Interviewer: The binder covers one face of a bacterial cold-shock domain (CSD) protein, where strands display aromatic side chains bordered by lysines.

The target sequence is: MAQGTVKWFNGAKGFGFITPEGGGADLFVHSSALGGDLQRLEDGQSVRFTVTQGAKGLQATEVSTC

The starting nanobody, numbered sequentially along its chain, is: QVQLQESGGGLVQPGGSLRLSCTASESISNVIERGWYRQISGKERELVARILPYIEREDYSDSVKGRFTITRDNTKNTVYLQMNSLKRGDTAVYYCNADWTVNSPRPEIWGQGTQVTVSS

Computed backbone of the complex, before any changes:
Amino acid sequence: MAQGTVKWFNGAKGFGFITPEGGGADLFVHSSALGGDLQRLEDGQSVRFTVTQGAKGLQATEVSTC
Amino acid sequence: QVQLQESGGGLVQPGGSLRLSCTASESISNVIERGWYRQISGKERELVARILPYIEREDYSDSVKGRFTITRDNTKNTVYLQMNSLKRGDTAVYYCNADWTVNSPRPEIWGQGTQVTVSS
């Protein structure tokens, strides 16, 4: 799994972006891809996730806090 | 600067249909959301329907599921809201919305609104 930092997350709309550790393109994250009981993310939060290739670019799935 | 223009609102009887259009003034790259929200008089703006291209998903509020359909024509920079089986409770000002930047701060853009009135 990869690690990164939440760039921003809009809790009302349920999506945001993660800046991956070590560089690379920011990853889209939707609230449906959050693991466990996690319903939202906070800006600047450290997270762990799986990188998935989507139609519009990289996405984060199975996202959890670390 | 990108602007959104709604059209297609009006007066319709219960059970009737309308199709709303929302055209962006230019092509938008990195679209996160294109959507329709509404403001019923005396209430806060609420989601009606949206398209989330990153996950190829369409969301609808429970109150409109099965009656409304959102679609997109990227060649015309336009999203549509097909509204069928309209009810008096659908009376509202309908606004289209786009969210298309990954940078911070993130300005949302909204149309001016189009009135939909369902009345006999």

How do they meet?

Designer: The binder's CDR1 and CDR2 loops cover the target's W8, F15, F17, F28 and H30, while CDR3 reaches K7, W8 and K13. All structures and outcomes here are computed; none is measured.

Interviewer: Each step is compared with the best design so far, the incumbent. Imagine it with I32A+I55H+T101F. How does affinity compare?

Designer: Predicted affinity is far lower, and no reliable pose emerges. In the incumbent, I32 in CDR1 rests on the target's W8, F15 and F17, and I55 in CDR2 on F28 and H30. Alanine and histidine plausibly weaken that hydrophobic cover, though phenylalanine also adds bulk at CDR3's T101, beside the target's W8.

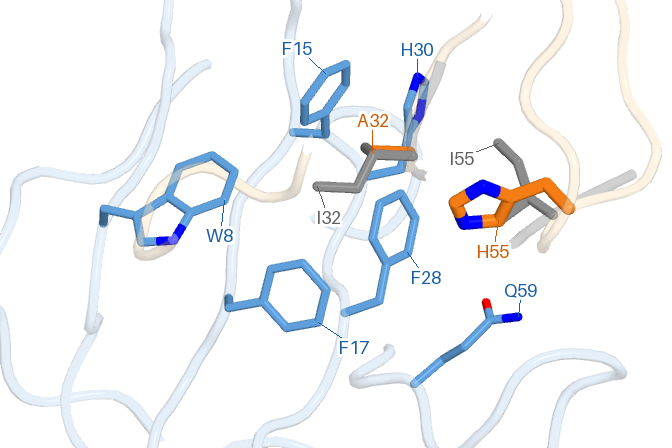
I55H and I32A on the earlier pose near W8, F15, F17, F28 and H30, with old side chains gray, new ones orange and target residues blue. Each close-up shows one of several predicted models, with close polar atoms joined by dashes; a bond that most other predictions lack is treated as absent in the text.

Interviewer: Should E33M+I55L+R106Y be avoided?

Designer: Yes, predicted binding drops sharply, leaving the pose uncertain. The replacements remove E33's salt bridge to the target's K13, reshape the side chain against F28 and H30, and swap the CDR3 arginine lying on W8. Their effects cannot be separated.

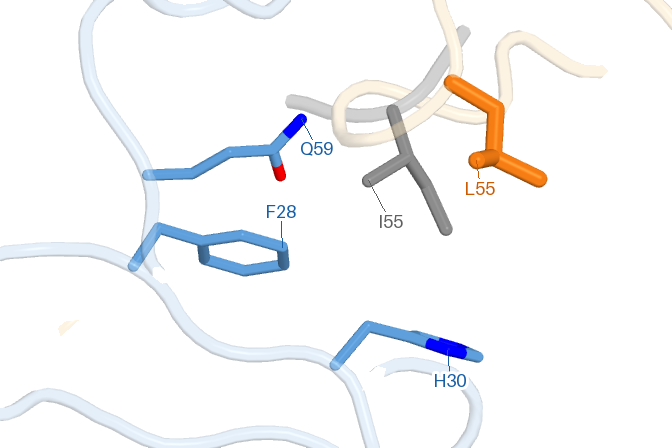
I55L beside the target's F28, H30 and Q59.

Interviewer: How do you rate Y54L+R57Y+V102Y?

Designer: Harmful, by prediction, with no dependable pose. Y54 in CDR2 lies against the target's F17, F28 and K56, and leucine may fill that space poorly. Tyrosines also replace V102, which touches F17, and R57, which only skims H30 and S32.

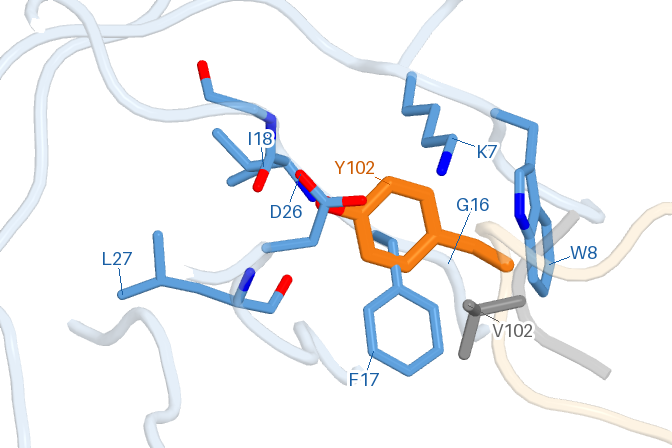
V102Y on the earlier pose near the target's K7, W8, F17 and D26.

Interviewer: Suppose only E58I changes. What happens to affinity?

Designer: It is predicted to stay comparable. Neither side chain at this CDR2 position keeps a lasting contact with the target, so the lost charge seems unimportant. The starting design remains the incumbent.

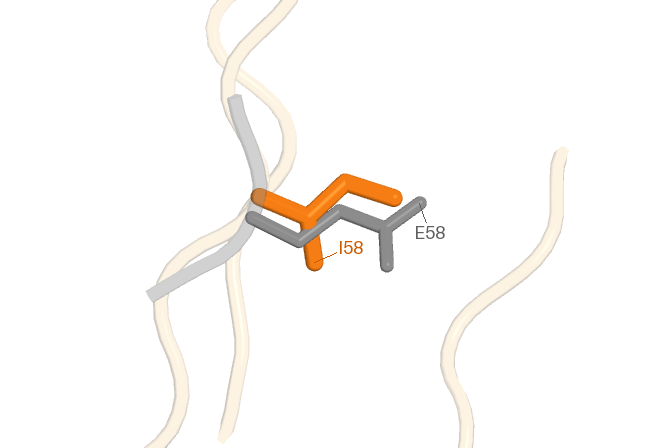
E58I, with no target residue close enough to show.

Interviewer: Is E33A+P105R+R106G something to avoid?

Designer: No, it boosts predicted binding and becomes the incumbent. A33 gives up the salt bridge to the target's K13 but still touches F15. In CDR3, R105 and G106 only graze W8, and V102 loses its backbone hydrogen bond to K7. Meanwhile, the binder's I32 gains contact with F28, and D99 with K13. The loops may settle better, but no single replacement can take the credit.

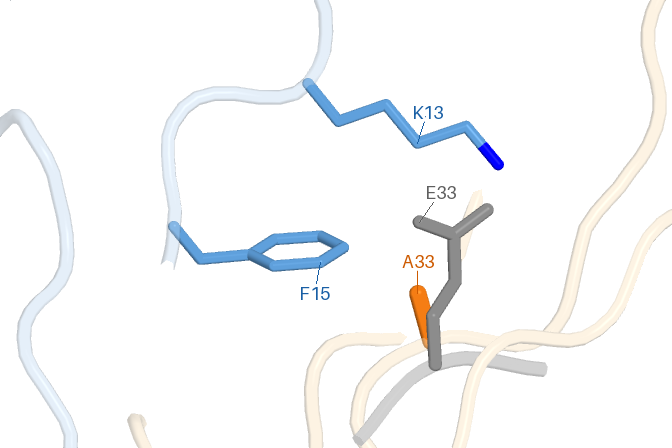
E33A beside the target's K13 and F15.

Interviewer: What is your rating of P53S?

Designer: Most likely harmful to predicted binding. Both residues merely brush the target's A55 and K56. The binder's S29 and V31 gain backbone hydrogen bonds to K56, and R57 meets H30, but A33 leaves F15. Proline's rigidity may help hold CDR2 in a useful shape.

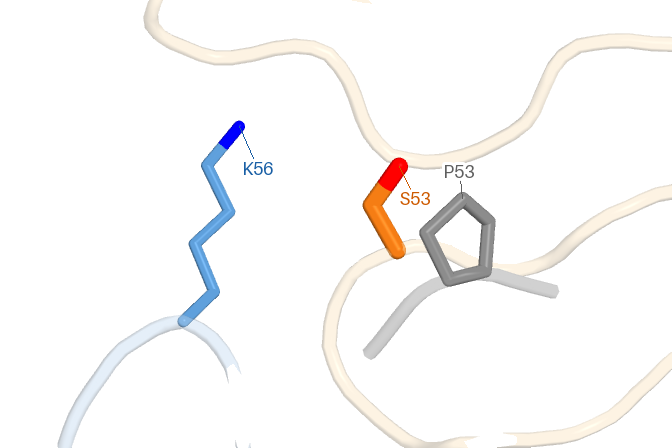
P53S near the target's K56.

Interviewer: Picture the incumbent with I32R+A33L+D99T. How does it compare?

Designer: Expected affinity is much lower, and the binder cannot be placed confidently. Arginine brings charge where I32 covers the target's W8, F15 and F28. Leucine adds bulk against F15, and threonine removes D99's salt bridge to K13. Any of these could contribute.

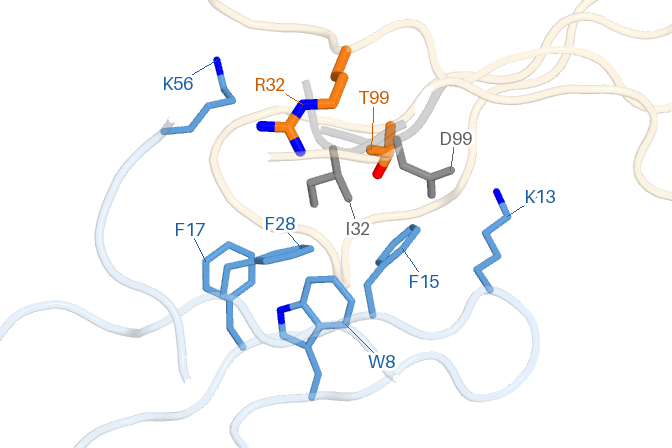
I32R and D99T on the earlier pose near the target's W8, K13, F15 and F28.

Interviewer: Should a designer steer clear of R50Y+L52I+E56M?

Designer: Yes, modelled binding falls steeply, with no trustworthy pose. All three sit in CDR2, where R50 hydrogen-bonds to the backbone of the target's K13, L52 leans on F15 and E56 touches A55. Tyrosine probably cannot reproduce arginine's long, flexible reach, though that replacement is not isolated.

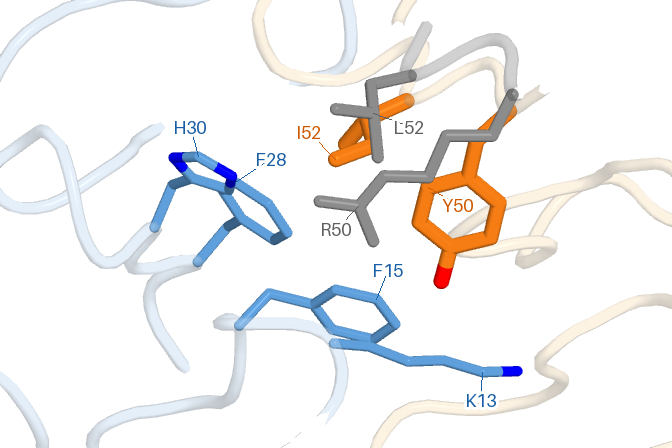
R50Y and L52I near the target's K13, F15, F28 and H30.

Interviewer: Rate T101Y+R105L+E108V.

Designer: Very harmful in the prediction, and the pose is unresolved. Within CDR3, T101 now sits against the target's F17, R105 grazes W8, and E108 forms a salt bridge with K13. Crowding at F17 and loss of that charge pair are both possible causes.

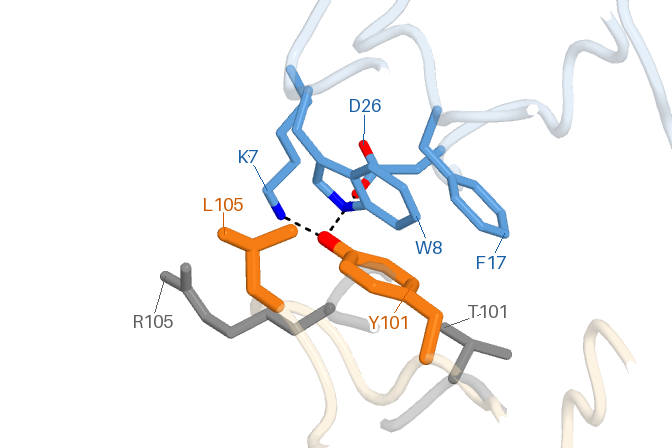
T101Y and R105L near the target's K7, W8, F17 and D26.

Interviewer: If Y54P is the only difference, how does affinity compare?

Designer: It is predicted to be far lower, without a credible pose. Y54 contacts the target's F17, F28 and K56 and makes a backbone hydrogen bond to Q59. Proline removes the aromatic ring, constrains the backbone and has no amide hydrogen to donate, so it could disturb both kinds of contact.

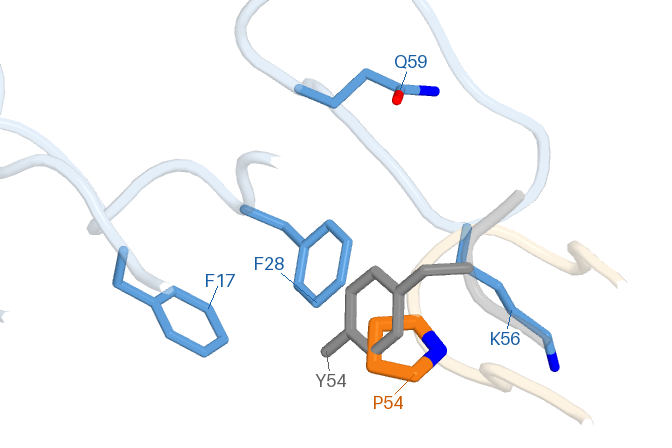
Y54P near the target's F17, F28, K56 and Q59.

Interviewer: Should L52I on its own be avoided?

Designer: Yes, predicted binding drops, though less than in the earlier combination. Leucine rests on the target's F15, whereas isoleucine leaves it and only skims F28 and H30. The two are equally large, so branching closer to the backbone seems to give the less suitable shape.

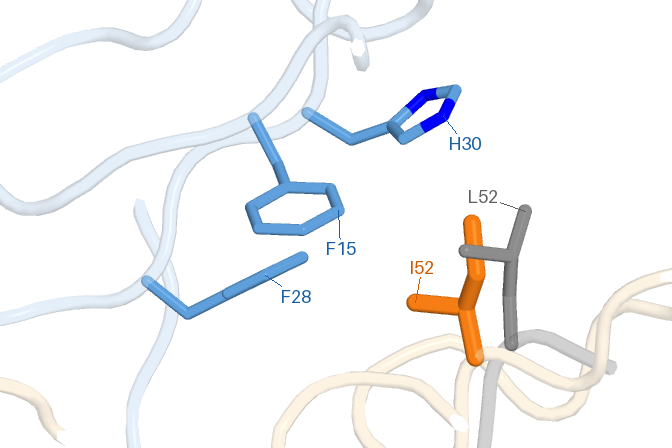
L52I near the target's F15, F28 and H30.

Interviewer: How would you judge D99Y?

Designer: Most likely neutral for predicted binding, so the incumbent stays. Tyrosine loses the salt bridge to the target's K13, but keeps touching K13 and F15 and adds W8. The binder's Y37 also gains a hydrogen bond to K13. These gains may offset the lost charge pair.

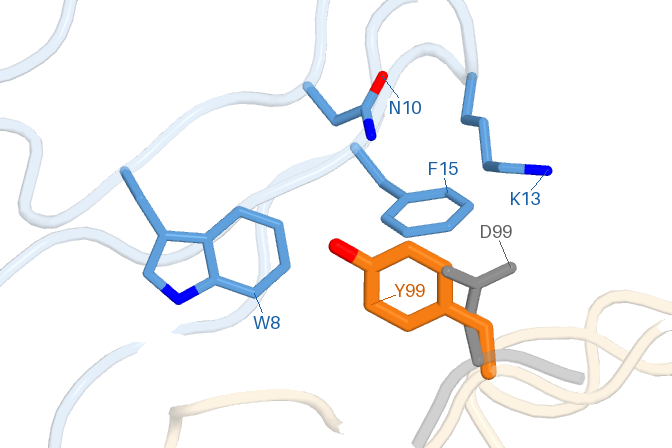
D99Y near the target's W8, N10, K13 and F15.

Interviewer: Imagine Y54Q instead. Where does affinity land?

Designer: Far below the incumbent's, by prediction. Glutamine still meets the target's F28 and K56 but loses F17 and the backbone bond to Q59. Although the binder's R57 gains H30, I32 leaves W8, and both A33 and L52 leave F15. Together with the proline result, this suggests that tyrosine helps seat the wider interface.

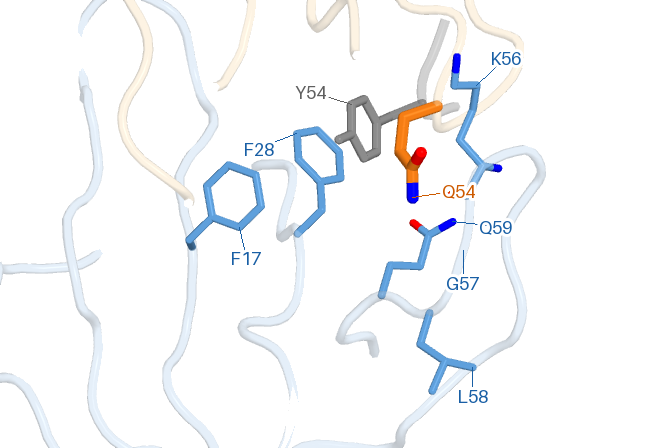
Y54Q near the target's F17, F28, K56 and Q59.

Interviewer: Is R50Y+Y54F+R105W best avoided?

Designer: Yes, computed binding drops heavily, and no convincing pose appears. Phenylalanine keeps the ring that faces the target's F17 and F28, but R50's bond to the K13 backbone is put at risk, and tryptophan adds bulk near W8. This step cannot tell us whether Y54's hydroxyl matters.

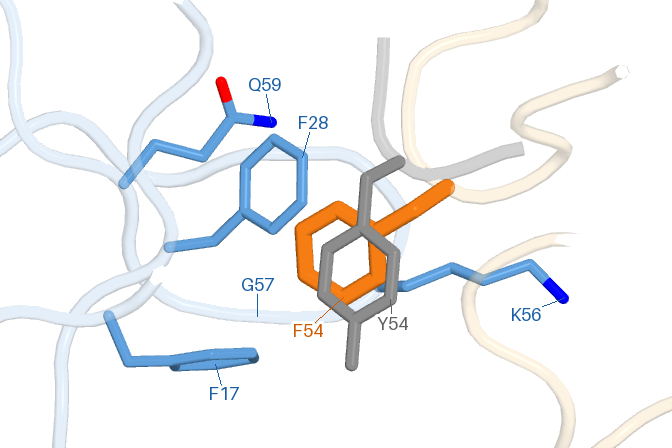
Y54F near the target's F17, F28, K56 and Q59.

Interviewer: What rating does N103I get?

Designer: Harmful, according to the prediction. N103 in CDR3 makes a backbone hydrogen bond to the target's K7, while isoleucine loses it and only brushes W8. New contacts from the binder's S29 to K56 and E108 to K13 apparently do not compensate. Asparagine may permit a turn that isoleucine resists.

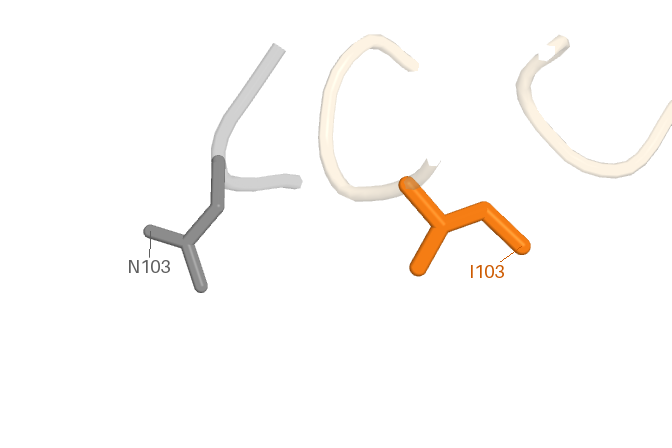
N103I, with the old binder laid onto the new pose and no target residue close enough to show.

Interviewer: Consider a version differing only by P107V. How does its affinity compare?

Designer: Predicted affinity is higher, making this the incumbent. Neither residue at this CDR3 position holds a steady contact with the target, so contacts do not explain the gain. Removing proline may let the loop adjust.

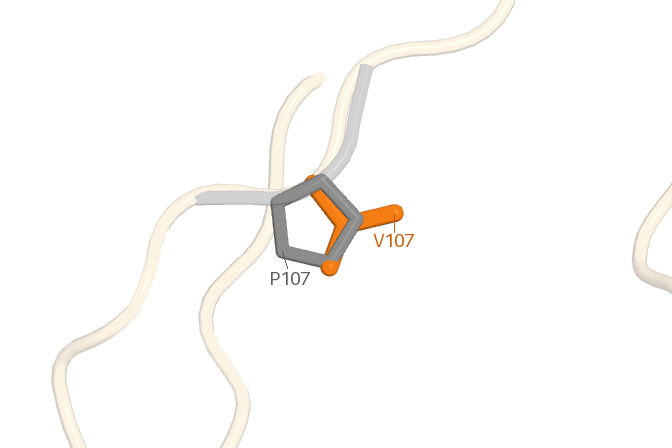
P107V, with no target residue close enough to show.

Interviewer: Which design is best overall?

Designer: The one carrying E33A+P105R+R106G+P107V, which is predicted to bind far better than the start, with a confidently modelled interface.

Its sequence is: QVQLQESGGGLVQPGGSLRLSCTASESISNVIARGWYRQISGKERELVARILPYIEREDYSDSVKGRFTITRDNTKNTVYLQMNSLKRGDTAVYYCNADWTVNSRGVEIWGQGTQVTVSS

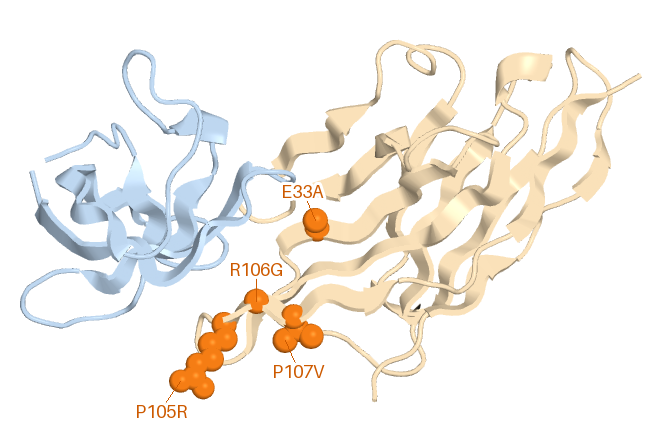
The final complex, with the target pale blue, the binder pale orange and side chains that differ from the start as orange spheres.

Interviewer: What does this target want from a binder?

Designer: The predictions favor well-fitted hydrophobic cover for its aromatic face: the binder's I32 over W8, F15 and F28, a small A33 and L52 against F15, I55 on H30, and Y54 against F17, F28 and K56. Single replacements support tyrosine at 54 and leucine at 52; the evidence for the others comes from contacts and combined steps.

Around that core, they favor polar partners. The binder's R50, N97, D99 and E108 engage the target's K13, although tyrosine serves comparably at 99. N103 bonds to K7, and S104 to W8 and D26, while the compact T101 touches F17. The binder's R105 sits near the like-charged K7, so it is not necessarily ideal.

They also favor proline at 53 and valine at 107, probably for loop shape. They argue against proline or glutamine at 54, isoleucine at 52 or 103, and replacing several core contact residues at once.